# Substitutions in an antibody Fv directed at PurS

Target, the phosphoribosylformylglycinamidine synthase subunit PurS from an unclassified Candidatus Omnitrophota: MRAHVYVTLKPGLLDAQGKTIKSALESLGFKGVKEVRVGKYLELDLNHGGTKAAKRDVARMCQKLLANPVVETYQIAIDQR

Starting binder, an antibody Fv with each chain numbered sequentially from its first residue: VH: QVQLVQSGAEVKKPGSSVKVSCKASGGSLRNYLISWVRQAPGQGLEWMGWIVRLLRMTNYAQKFQGRVIITADESSNTAYMELNSLKSEDTAVYYCAKGKSDDDDDPNVVDFTALDIWGQGTMVTVSS VL: DIVLTQTPLSLPVSLGDQASISCRSSQSLDGSNSSASLHWYLQKPGQSPKLLIYKVSNRASGVPDRFSGSGSGTDFTLKISRVEAEDLGVYFCSQMTFKEPTTFGAGTKLELK

Backbone model:
Amino acid sequence: MRAHVYVTLKPGLLDAQGKTIKSALESLGFKGVKEVRVGKYLELDLNHGGTKAAKRDVARMCQKLLANPVVETYQIAIDQR
Amino acid sequence: QVQLVQSGAEVKKPGSSVKVSCKASGGSLRNYLISWVRQAPGQGLEWMGWIVRLLRMTNYAQKFQGRVIITADESSNTAYMELNSLKSEDTAVYYCAKGKSDDDDDPNVVDFTALDIWGQGTMVTVSS
Amino acid sequence: DIVLTQTPLSLPVSLGDQASISCRSSQSLDGSNSSASLHWYLQKPGQSPKLLIYKVSNRASGVPDRFSGSGSGTDFTLKISRVEAEDLGVYFCSQMTFKEPTTFGAGTKLELK
Repeated sequence: MRAHVYVTLKPGLLDAQGKTIKSALESLGFKGVKEVRVGKYLELDLNHGGTKAAKRDVARMCQKLLANPVVETYQIAIDQR
Repeated sequence: QVQLVQSGAEVKKPGSSVKVSCKASGGSLRNYLISWVRQAPGQGLEWMGWIVRLLRMTNYAQKFQGRVIITADESSNTAYMELNSLKSEDTAVYYCAKGKSDDDDDPNVVDFTALDIWGQGTMVTVSS
Repeated sequence: DIVLTQTPLSLPVSLGDQASISCRSSQSLDGSNSSASLHWYLQKPGQSPKLLIYKVSNRASGVPDRFSGSGSGTDFTLKISRVEAEDLGVYFCSQMTFKEPTTFGAGTKLELK
């Protein structure tokens, strides 16, 4: 089983890294950048064949470690390859 | 019970566009995998693309890249497929279909498995 | 793209016969372990396709136990132990994953002799 995990800041929270990147892009001459939001993308290769329990384990990994539940959200795409 | 209901049949001229709707009921399309598949008369099934609103992602078959636009509207619980620059070989029945999910109502998970619920199909005829 | 080759393309049967349909993929569909992204659909005349078997061998809800799927790697088989009139139609194999384009076999028409 492969899981594709996307971790981003909750909507409306200040993204200090995103603001810094936006300023740097403007300094390099890229105009019209409205906002930059930074997140994490993780690929998890698991030994499970996509069982219901394995999918719930990925969600728990996000809740316990991969995402900070106070300030981040996560989305998971489950794939057999 | 989830159901997908598509818009009615259309007759179009070459060079025009068509937009087919696919309304979901019995669940939210937000974390559904919605695929579009077509079938020309007497032919097999051809995948066009999918949308997952949860991930803000679309994926199109290379054959249709640049001609197809797949969108979803959460407020109406409806997905759309627009095919531009129609040709006679685009005459087909167009289906929307939903990916099977093993996890009930987890709003943060989408599964990429088989297509378990299909719309009734929309016949699009392109003729001069 | 992953090419799925179905054989035979037409399968004439009598009611009560056993039937067997093959699907071969151009590359292995196995994951790291026990299941593959290979599925079977039945399309009856004038109807939408319906899911029959998912992940090689799992019957969809309401599918009779006379249908069974098997296989691994590149070779997959759908079997019908005793064909009934309601089983007539076109059978498609398909593969679907997150990263790969979804593909279908050309179909196998199960029809009366």

All structures and effects reported here were computed by a structure prediction model, not measured, and may not reflect real binding.

## Light-chain S34L and F98N

The variant with light-chain S34L and F98N was expected to bind the target less avidly than the starting design, which therefore remained the best design so far. S34 lay in CDR-L1 and F98 in CDR-L3. Neither the starting design nor the variant gave a reliable predicted pose, so no contacts could be compared. F98N exchanged a large aromatic side chain for a small polar one, which may have removed useful hydrophobic surface, but the two substitutions were not separated.

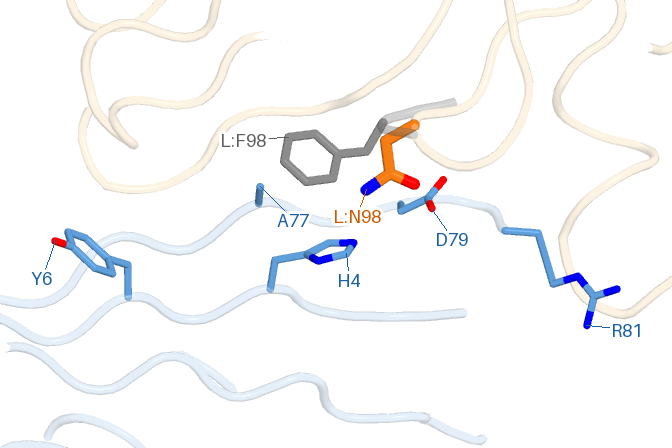
Close-up of light-chain F98N near target residues H4, Y6, A77, D79 and R81, with the old side chain in gray, the new one in orange and the target's residues in blue. The close-ups each come from a single predicted structure, whose polar contacts are dashed; the text goes by what most predictions agree on, which may be fewer bonds.

## Light-chain S37T

Within the binder, the light-chain S37T substitution in CDR-L1 decreased the predicted affinity for the target, and the best design so far was unchanged. Threonine kept the hydroxyl group of serine and added a methyl group. The extra bulk may have been unwelcome, but without a dependable pose on either side of the comparison the contacts could not confirm this.

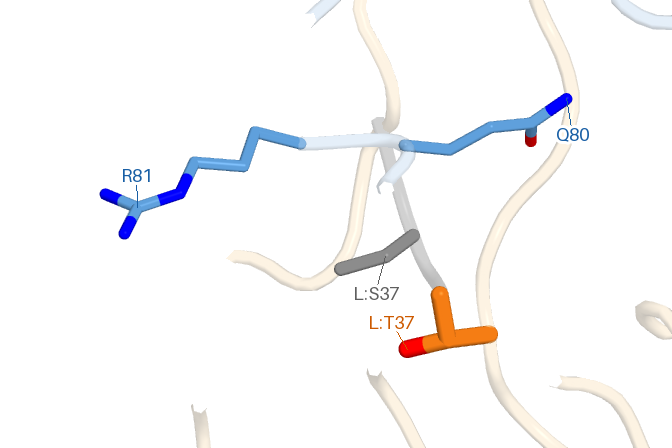
Close-up of light-chain S37T near target residues Q80 and R81.

## Light-chain F98L

For light-chain F98L, tested alone, predicted affinity for the target worsened, and the substitution was not carried forward. Leucine was still hydrophobic but smaller than phenylalanine and not aromatic. The result suggested that hydrophobicity alone was not enough at this CDR-L3 position, although the pose was again too uncertain to show which contacts had changed.

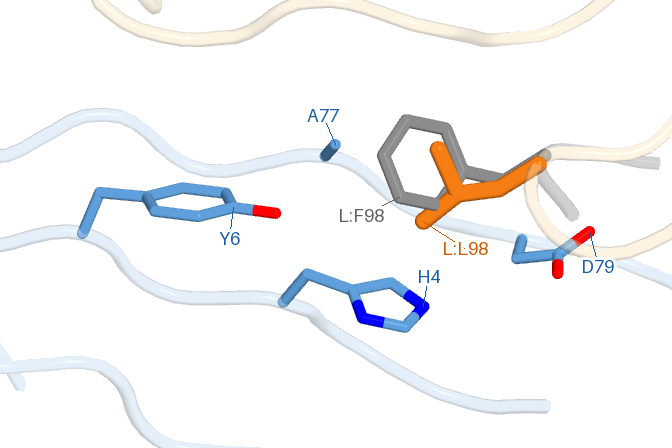
Close-up of light-chain F98L near target residues H4, Y6, A77 and D79.

## Heavy-chain D103S and light-chain T97N

The variant with heavy-chain D103S and light-chain T97N looked like a worse binder than the best design so far, according to the model, and the latter was retained. D103S removed one negative charge from a run of aspartates in CDR-H3, while T97N placed a different polar side chain in CDR-L3. The loss of charge may have mattered, but the substitutions were made together and no trustworthy pose was available for either residue.

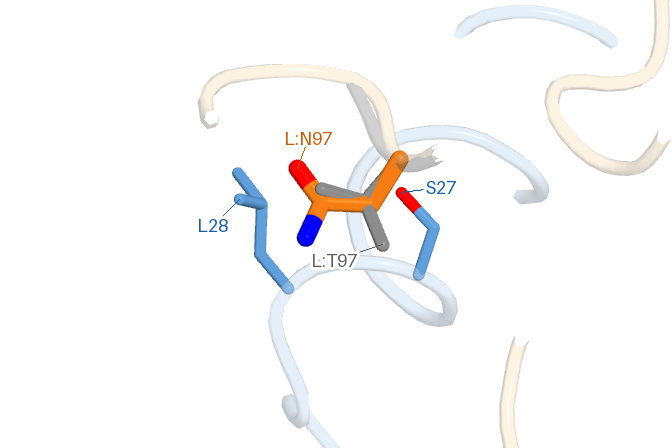
Close-up of light-chain T97N, with the old binder laid onto the new pose, near target residues S27 and L28.

## Heavy-chain M57K

With heavy-chain M57K, the predicted change in binding to the target was upward, and this variant became the best design so far. Position 57 lay in CDR-H2. No contact could be assigned to M57 because the earlier pose was unreliable. In the new model, K57 rested against Y6 of the target. A long, positively charged side chain may have suited this aromatic neighbor, but the lack of an earlier pose left that inference tentative.

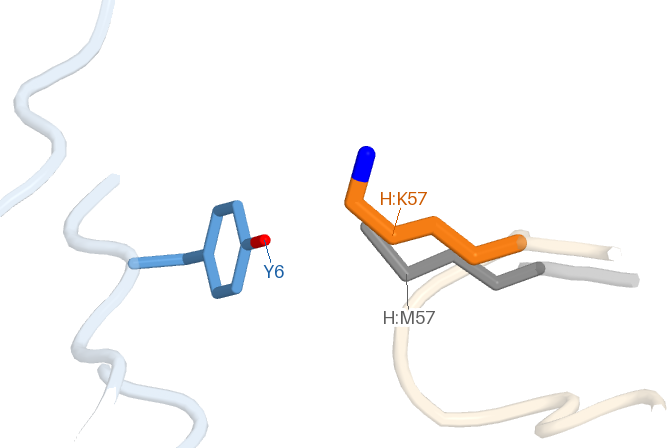
Close-up of heavy-chain M57K near target residue Y6.

## Heavy-chain D102N and light-chain K55E

The variant with heavy-chain D102N and light-chain K55E was annotated as a predicted decline from the best design so far, which was kept. Before the change, heavy-chain D102 in CDR-H3 packed against K52 of the target and formed a salt bridge with the target's K55. Light-chain K55 in CDR-L2 packed against the target's Q80 and hydrogen-bonded to it. Afterwards the model no longer settled on a reliable pose. Asparagine carries no charge and could not have replaced the salt bridge, which may have contributed. The share due to the charge reversal at light-chain K55 could not be isolated.

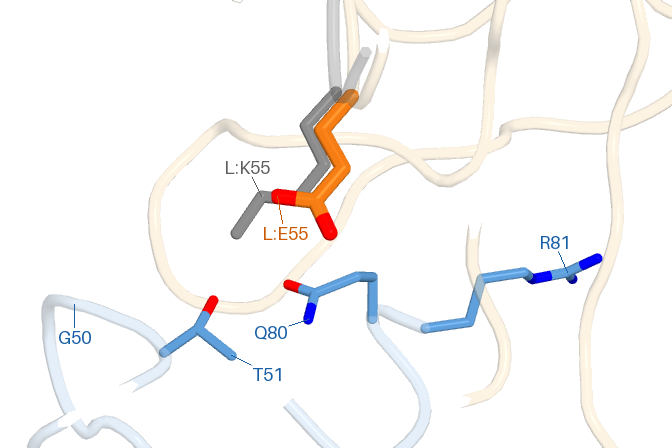
Close-up of light-chain K55E near target residues G50, T51, Q80 and R81.

## Heavy-chain D111E with light-chain S35N, T97S and F98M

The variant with heavy-chain D111E and light-chain S35N, T97S and F98M was expected to bind the target more avidly than the best design so far, and it took that place. In CDR-H3, E111 kept the salt bridge that D111 had made with the target's K55 and packed against the same lysine, but gave up contacts with Q80. In CDR-L3, S97 hydrogen-bonded to R81, where T97 had only grazed D79. M98 kept the packing on H4 and D79 and the hydrogen bond from its own backbone to D79, but lost F98's contact with A77. In CDR-L1, N35 made only marginal contact with Q80, as S35 had with R81.

Elsewhere, heavy-chain V109 packed against the target's K55, light-chain K55 hydrogen-bonded to T51 and light-chain Q95 to R81, while heavy-chain D102 lost its salt bridge. Retaining a negative charge at position 111 was probably compatible with the gain, but no single substitution could be credited.

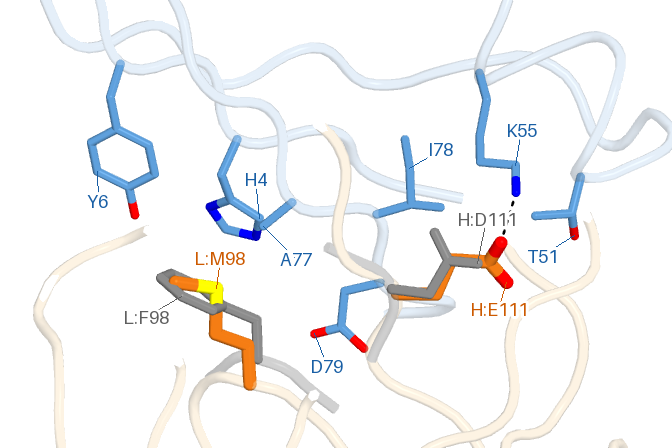
Close-up of light-chain F98M and heavy-chain D111E near target residues H4, Y6, T51, K55, A77, I78 and D79.

## Heavy-chain K57R and V109A

Within the binder, the heavy-chain K57R and V109A substitutions left the predicted affinity for the target about the same, and neither was carried forward. R57 packed against Y6 just as K57 had, consistent with their shared positive charge. The smaller A109 only grazed the target's K55 and I76, on which V109 had packed. Heavy-chain D102 and D105 gained salt bridges with K55, and D106 gained a hydrogen bond to Y74, while light-chain K99 lost its salt bridge with E43. The new polar contacts may have offset the weaker packing.

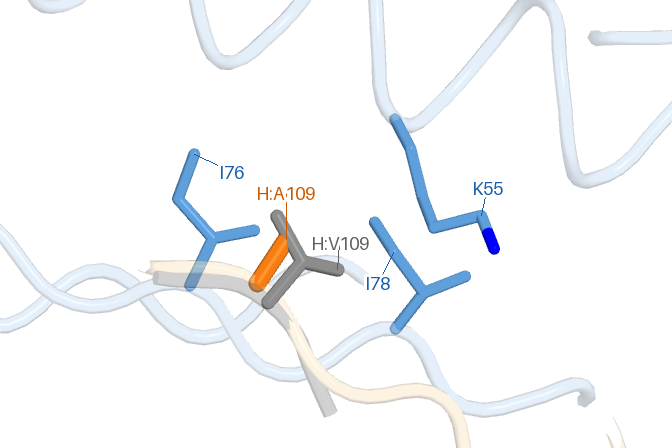
Close-up of heavy-chain V109A near target residues K55, I76 and I78.

## Heavy-chain D106T

For heavy-chain D106T, predicted affinity for the target was approximately maintained, and the best design so far stayed in place. D106, in CDR-H3, had only grazed A59 of the target, whereas T106 packed against K55. Heavy-chain N108 also gained a hydrogen bond to the backbone of Y74, and light-chain S37 packed against R81. The negative charge did not appear essential at this position, perhaps because threonine could still make a small packing contact.

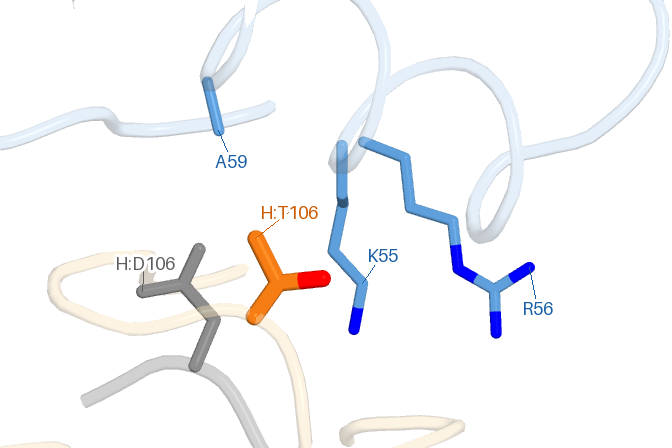
Close-up of heavy-chain D106T near target residues K55, R56 and A59.

## Heavy-chain T113G

The variant with heavy-chain T113G looked like a better binder than the best design so far in the model's ranking, and it was carried forward. Neither T113 nor G113 made a steady contact with the target, although the position lay in CDR-H3. The contacts therefore did not explain the improvement.

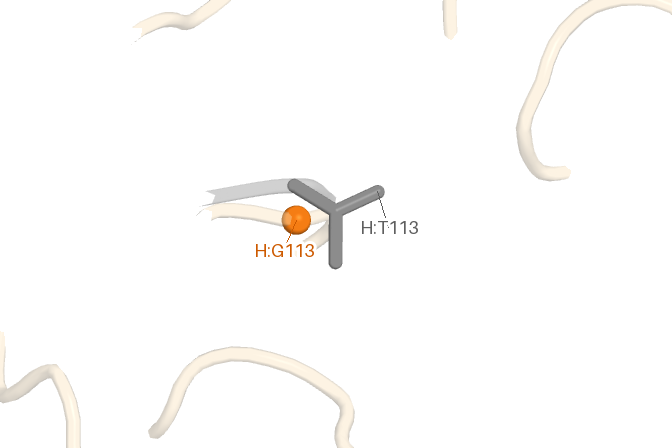
Close-up of heavy-chain T113G, with no target residue close enough to be drawn.

## Light-chain K99Y

With light-chain K99Y, the predicted change in binding to the target was downward, and lysine was retained. K99, in CDR-L3, had formed a salt bridge with E43 of the target. Y99 instead hydrogen-bonded to H4 and packed against H4, D79 and R81, while light-chain Q95 lost its hydrogen bond to R81. The new aromatic contacts apparently did not compensate for what was lost, including a charge pairing that tyrosine could not make.

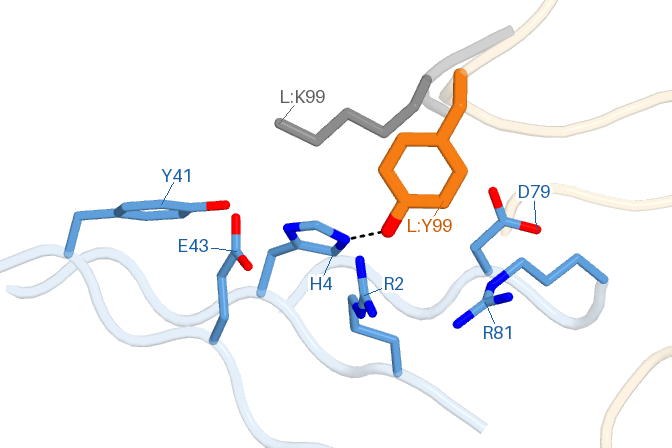
Close-up of light-chain K99Y near target residues R2, H4, Y41, E43, D79 and R81.

## Heavy-chain K57M and E111Y with light-chain N33Y and S97Q

The variant with heavy-chain K57M and E111Y and light-chain N33Y and S97Q was annotated as a large predicted decline from the best design so far, which was kept. M57 still packed against Y6. Y111 packed against T51 and I78, but the salt bridge between E111 and the target's K55 was gone. N33, in CDR-L1, had packed against M1 and hydrogen-bonded to the backbone of M1 and H48; Y33 packed against R2 instead. Q97 merely grazed D79, whereas S97 had packed against R81, and light-chain Q95 lost its hydrogen bond to R81. Heavy-chain F112 gained a backbone-to-backbone hydrogen bond with Q80. The loss of negative charge opposite K55 was one plausible contributor among four substitutions.

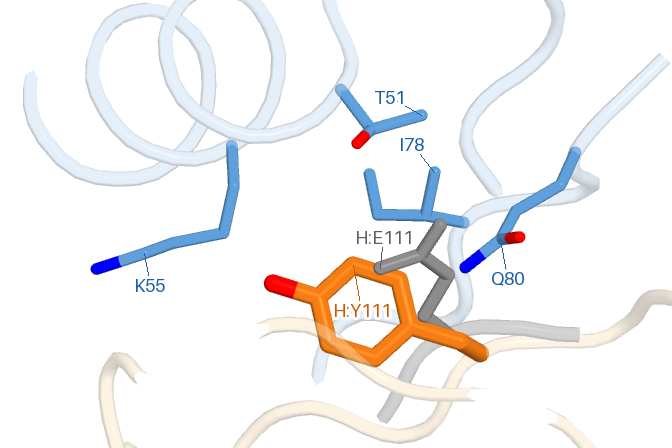
Close-up of heavy-chain E111Y near target residues T51, K55, I78 and Q80.

## Heavy-chain Y32K and light-chain V56A

The variant with heavy-chain Y32K and light-chain V56A was expected to bind the target more avidly than the best design so far, and both substitutions were carried forward. Neither position, one in CDR-H1 and the other in CDR-L2, made a steady target contact before or after the change. Heavy-chain D102 regained its salt bridge with K55, but the model did not show how the substitutions might have caused this.

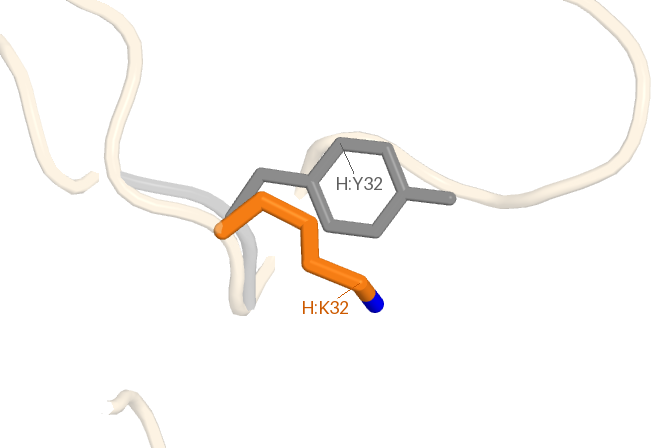
Close-up of heavy-chain Y32K, with no target residue close enough to be drawn.

## Light-chain D30E, N33R, M96F and M98F

Within the binder, the light-chain D30E, N33R, M96F and M98F substitutions sharply decreased the predicted affinity for the target, and none was retained. N33 had packed against G49 and hydrogen-bonded to its backbone, while R33 made no steady contact. E30 grazed R81 as D30 had, and F96 kept only marginal contact with D79. F98 preserved the contacts of M98 with H4 and D79 and added packing on A77. Heavy-chain F112 no longer packed against D79. Losing the polar contact of N33 may have contributed, but the four effects were not separated.

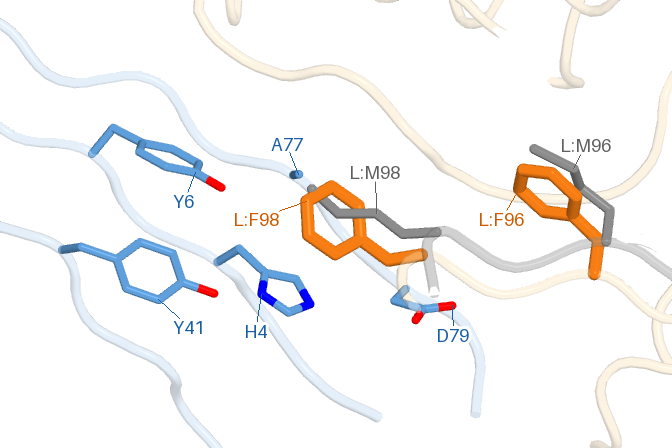
Close-up of light-chain M98F and M96F near target residues H4, Y6, Y41, A77 and D79.

## Heavy-chain E111L and F112Y

For heavy-chain E111L and F112Y, both in CDR-H3, predicted affinity for the target worsened greatly, and the best design so far was unchanged. L111 packed against T51 and I78 but, being uncharged, could not keep the salt bridge with K55, a likely contributor. Y112 reproduced F112's packing on A77 and D79 and its backbone-to-backbone hydrogen bond with I78. Light-chain S37 and Q95 lost hydrogen bonds to R81, and light-chain K55 lost its packing on Q80. Small gains elsewhere, a backbone hydrogen bond from heavy-chain D104 to K55 and packing of light-chain M98 on A77, did not offset the decline.

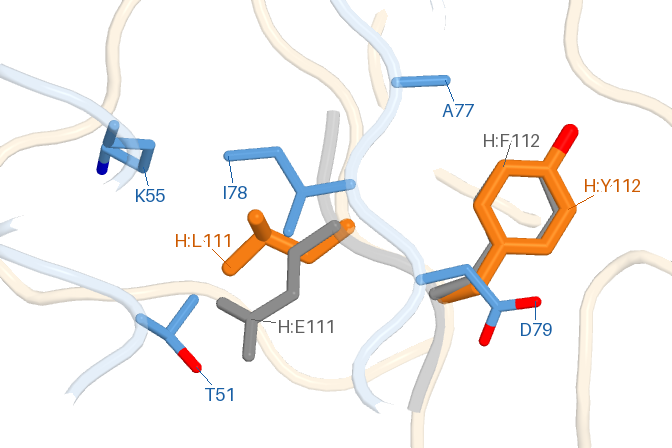
Close-up of heavy-chain F112Y and E111L near target residues T51, K55, A77, I78 and D79.

## Light-chain S34G

The variant with light-chain S34G looked like neither a better nor a worse binder than the best design so far, as modelled, and serine was kept. Neither side chain at this CDR-L1 position touched the target steadily, which fitted the near-neutral result. Heavy-chain D104 gained packing on K52.

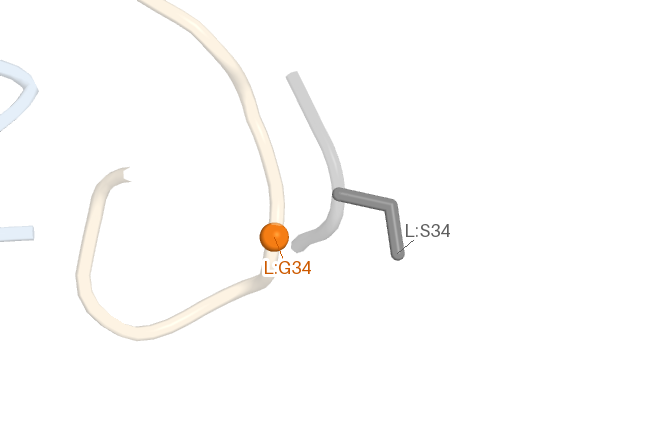
Close-up of light-chain S34G, with no target residue close enough to be drawn.

## Heavy-chain K100L and light-chain N58D

With heavy-chain K100L and light-chain N58D, the predicted change in binding to the target was upward, and the variant became the best design so far. Neither position made a steady contact before or after. Elsewhere, heavy-chain D105 gained packing and a salt bridge with K55, and D106 packed against A59. These contacts accompanied the improvement, but neither substitution could be credited separately.

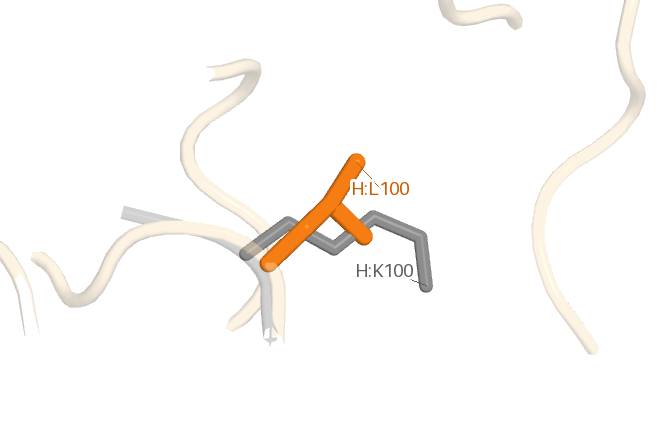
Close-up of heavy-chain K100L, with no target residue close enough to be drawn.

## Final design

This last variant was the overall best and was predicted to bind far better than the starting design. Unlike the start, it had a confident modelled interface.

Final binder, heavy and light chains: VH: QVQLVQSGAEVKKPGSSVKVSCKASGGSLRNKLISWVRQAPGQGLEWMGWIVRLLRKTNYAQKFQGRVIITADESSNTAYMELNSLKSEDTAVYYCAKGLSDDDDDPNVVEFGALDIWGQGTMVTVSS VL: DIVLTQTPLSLPVSLGDQASISCRSSQSLDGSNSNASLHWYLQKPGQSPKLLIYKASDRASGVPDRFSGSGSGTDFTLKISRVEAEDLGVYFCSQMSMKEPTTFGAGTKLELK

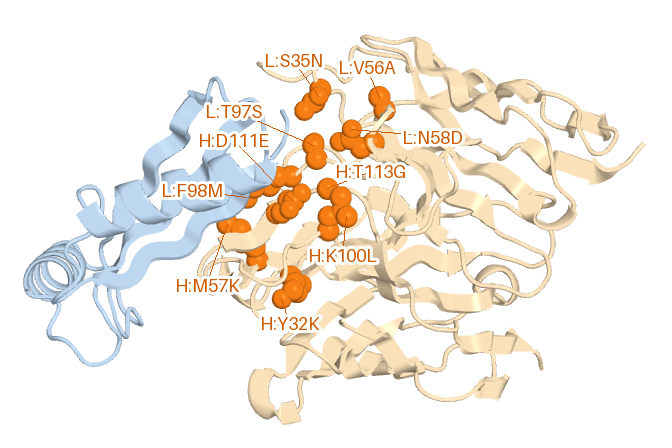
The whole final complex, with the target in pale blue, the binder in pale orange and the side chains that differ from the start as orange spheres.

## What this target wanted from a binder

The predictions favored an acidic CDR-H3 facing the target's K52 and K55. In the final model, heavy-chain D102, D104, D105 and E111 all formed salt bridges with these lysines. Position 111 favored a negative charge: aspartate and glutamate both paired with K55, while tyrosine and leucine appeared only in much weaker predicted variants, each with other substitutions. Position 106 was more tolerant, since threonine performed about as well as aspartate.

Beside the acidic residues, heavy-chain V109, V110 and F112 supplied hydrophobic packing along the target strand from I76 to D79. Alanine at 109 was tolerated when combined with K57R, and the effect of tyrosine at 112 remained unresolved. In CDR-H2, a positively charged side chain at position 57 was favored next to Y6. Lysine outranked methionine when tested alone, and arginine appeared equivalent in a paired change.

On the light chain, the predictions favored small polar side chains near the target's termini: N33 near M1 and H48, and S37 and S97 near R81. Threonine at 37 was unfavorable by itself, while larger replacements at 33 and 97 were judged only in combinations. M98 suited the site near H4 and D79. Leucine there was worse than phenylalanine in the starting design, but the preference for methionine over phenylalanine was never isolated. Lysine was favored over tyrosine at 99, and reversing the charge at light-chain K55 was best avoided, though that too was tested only in a pair.

Finally, substitutions at heavy-chain 32, 100 and 113 and light-chain 56 and 58 accompanied predicted gains without touching the target. Positions outside the interface were therefore worth testing, even though the contacts offered no rule for choosing their side chains.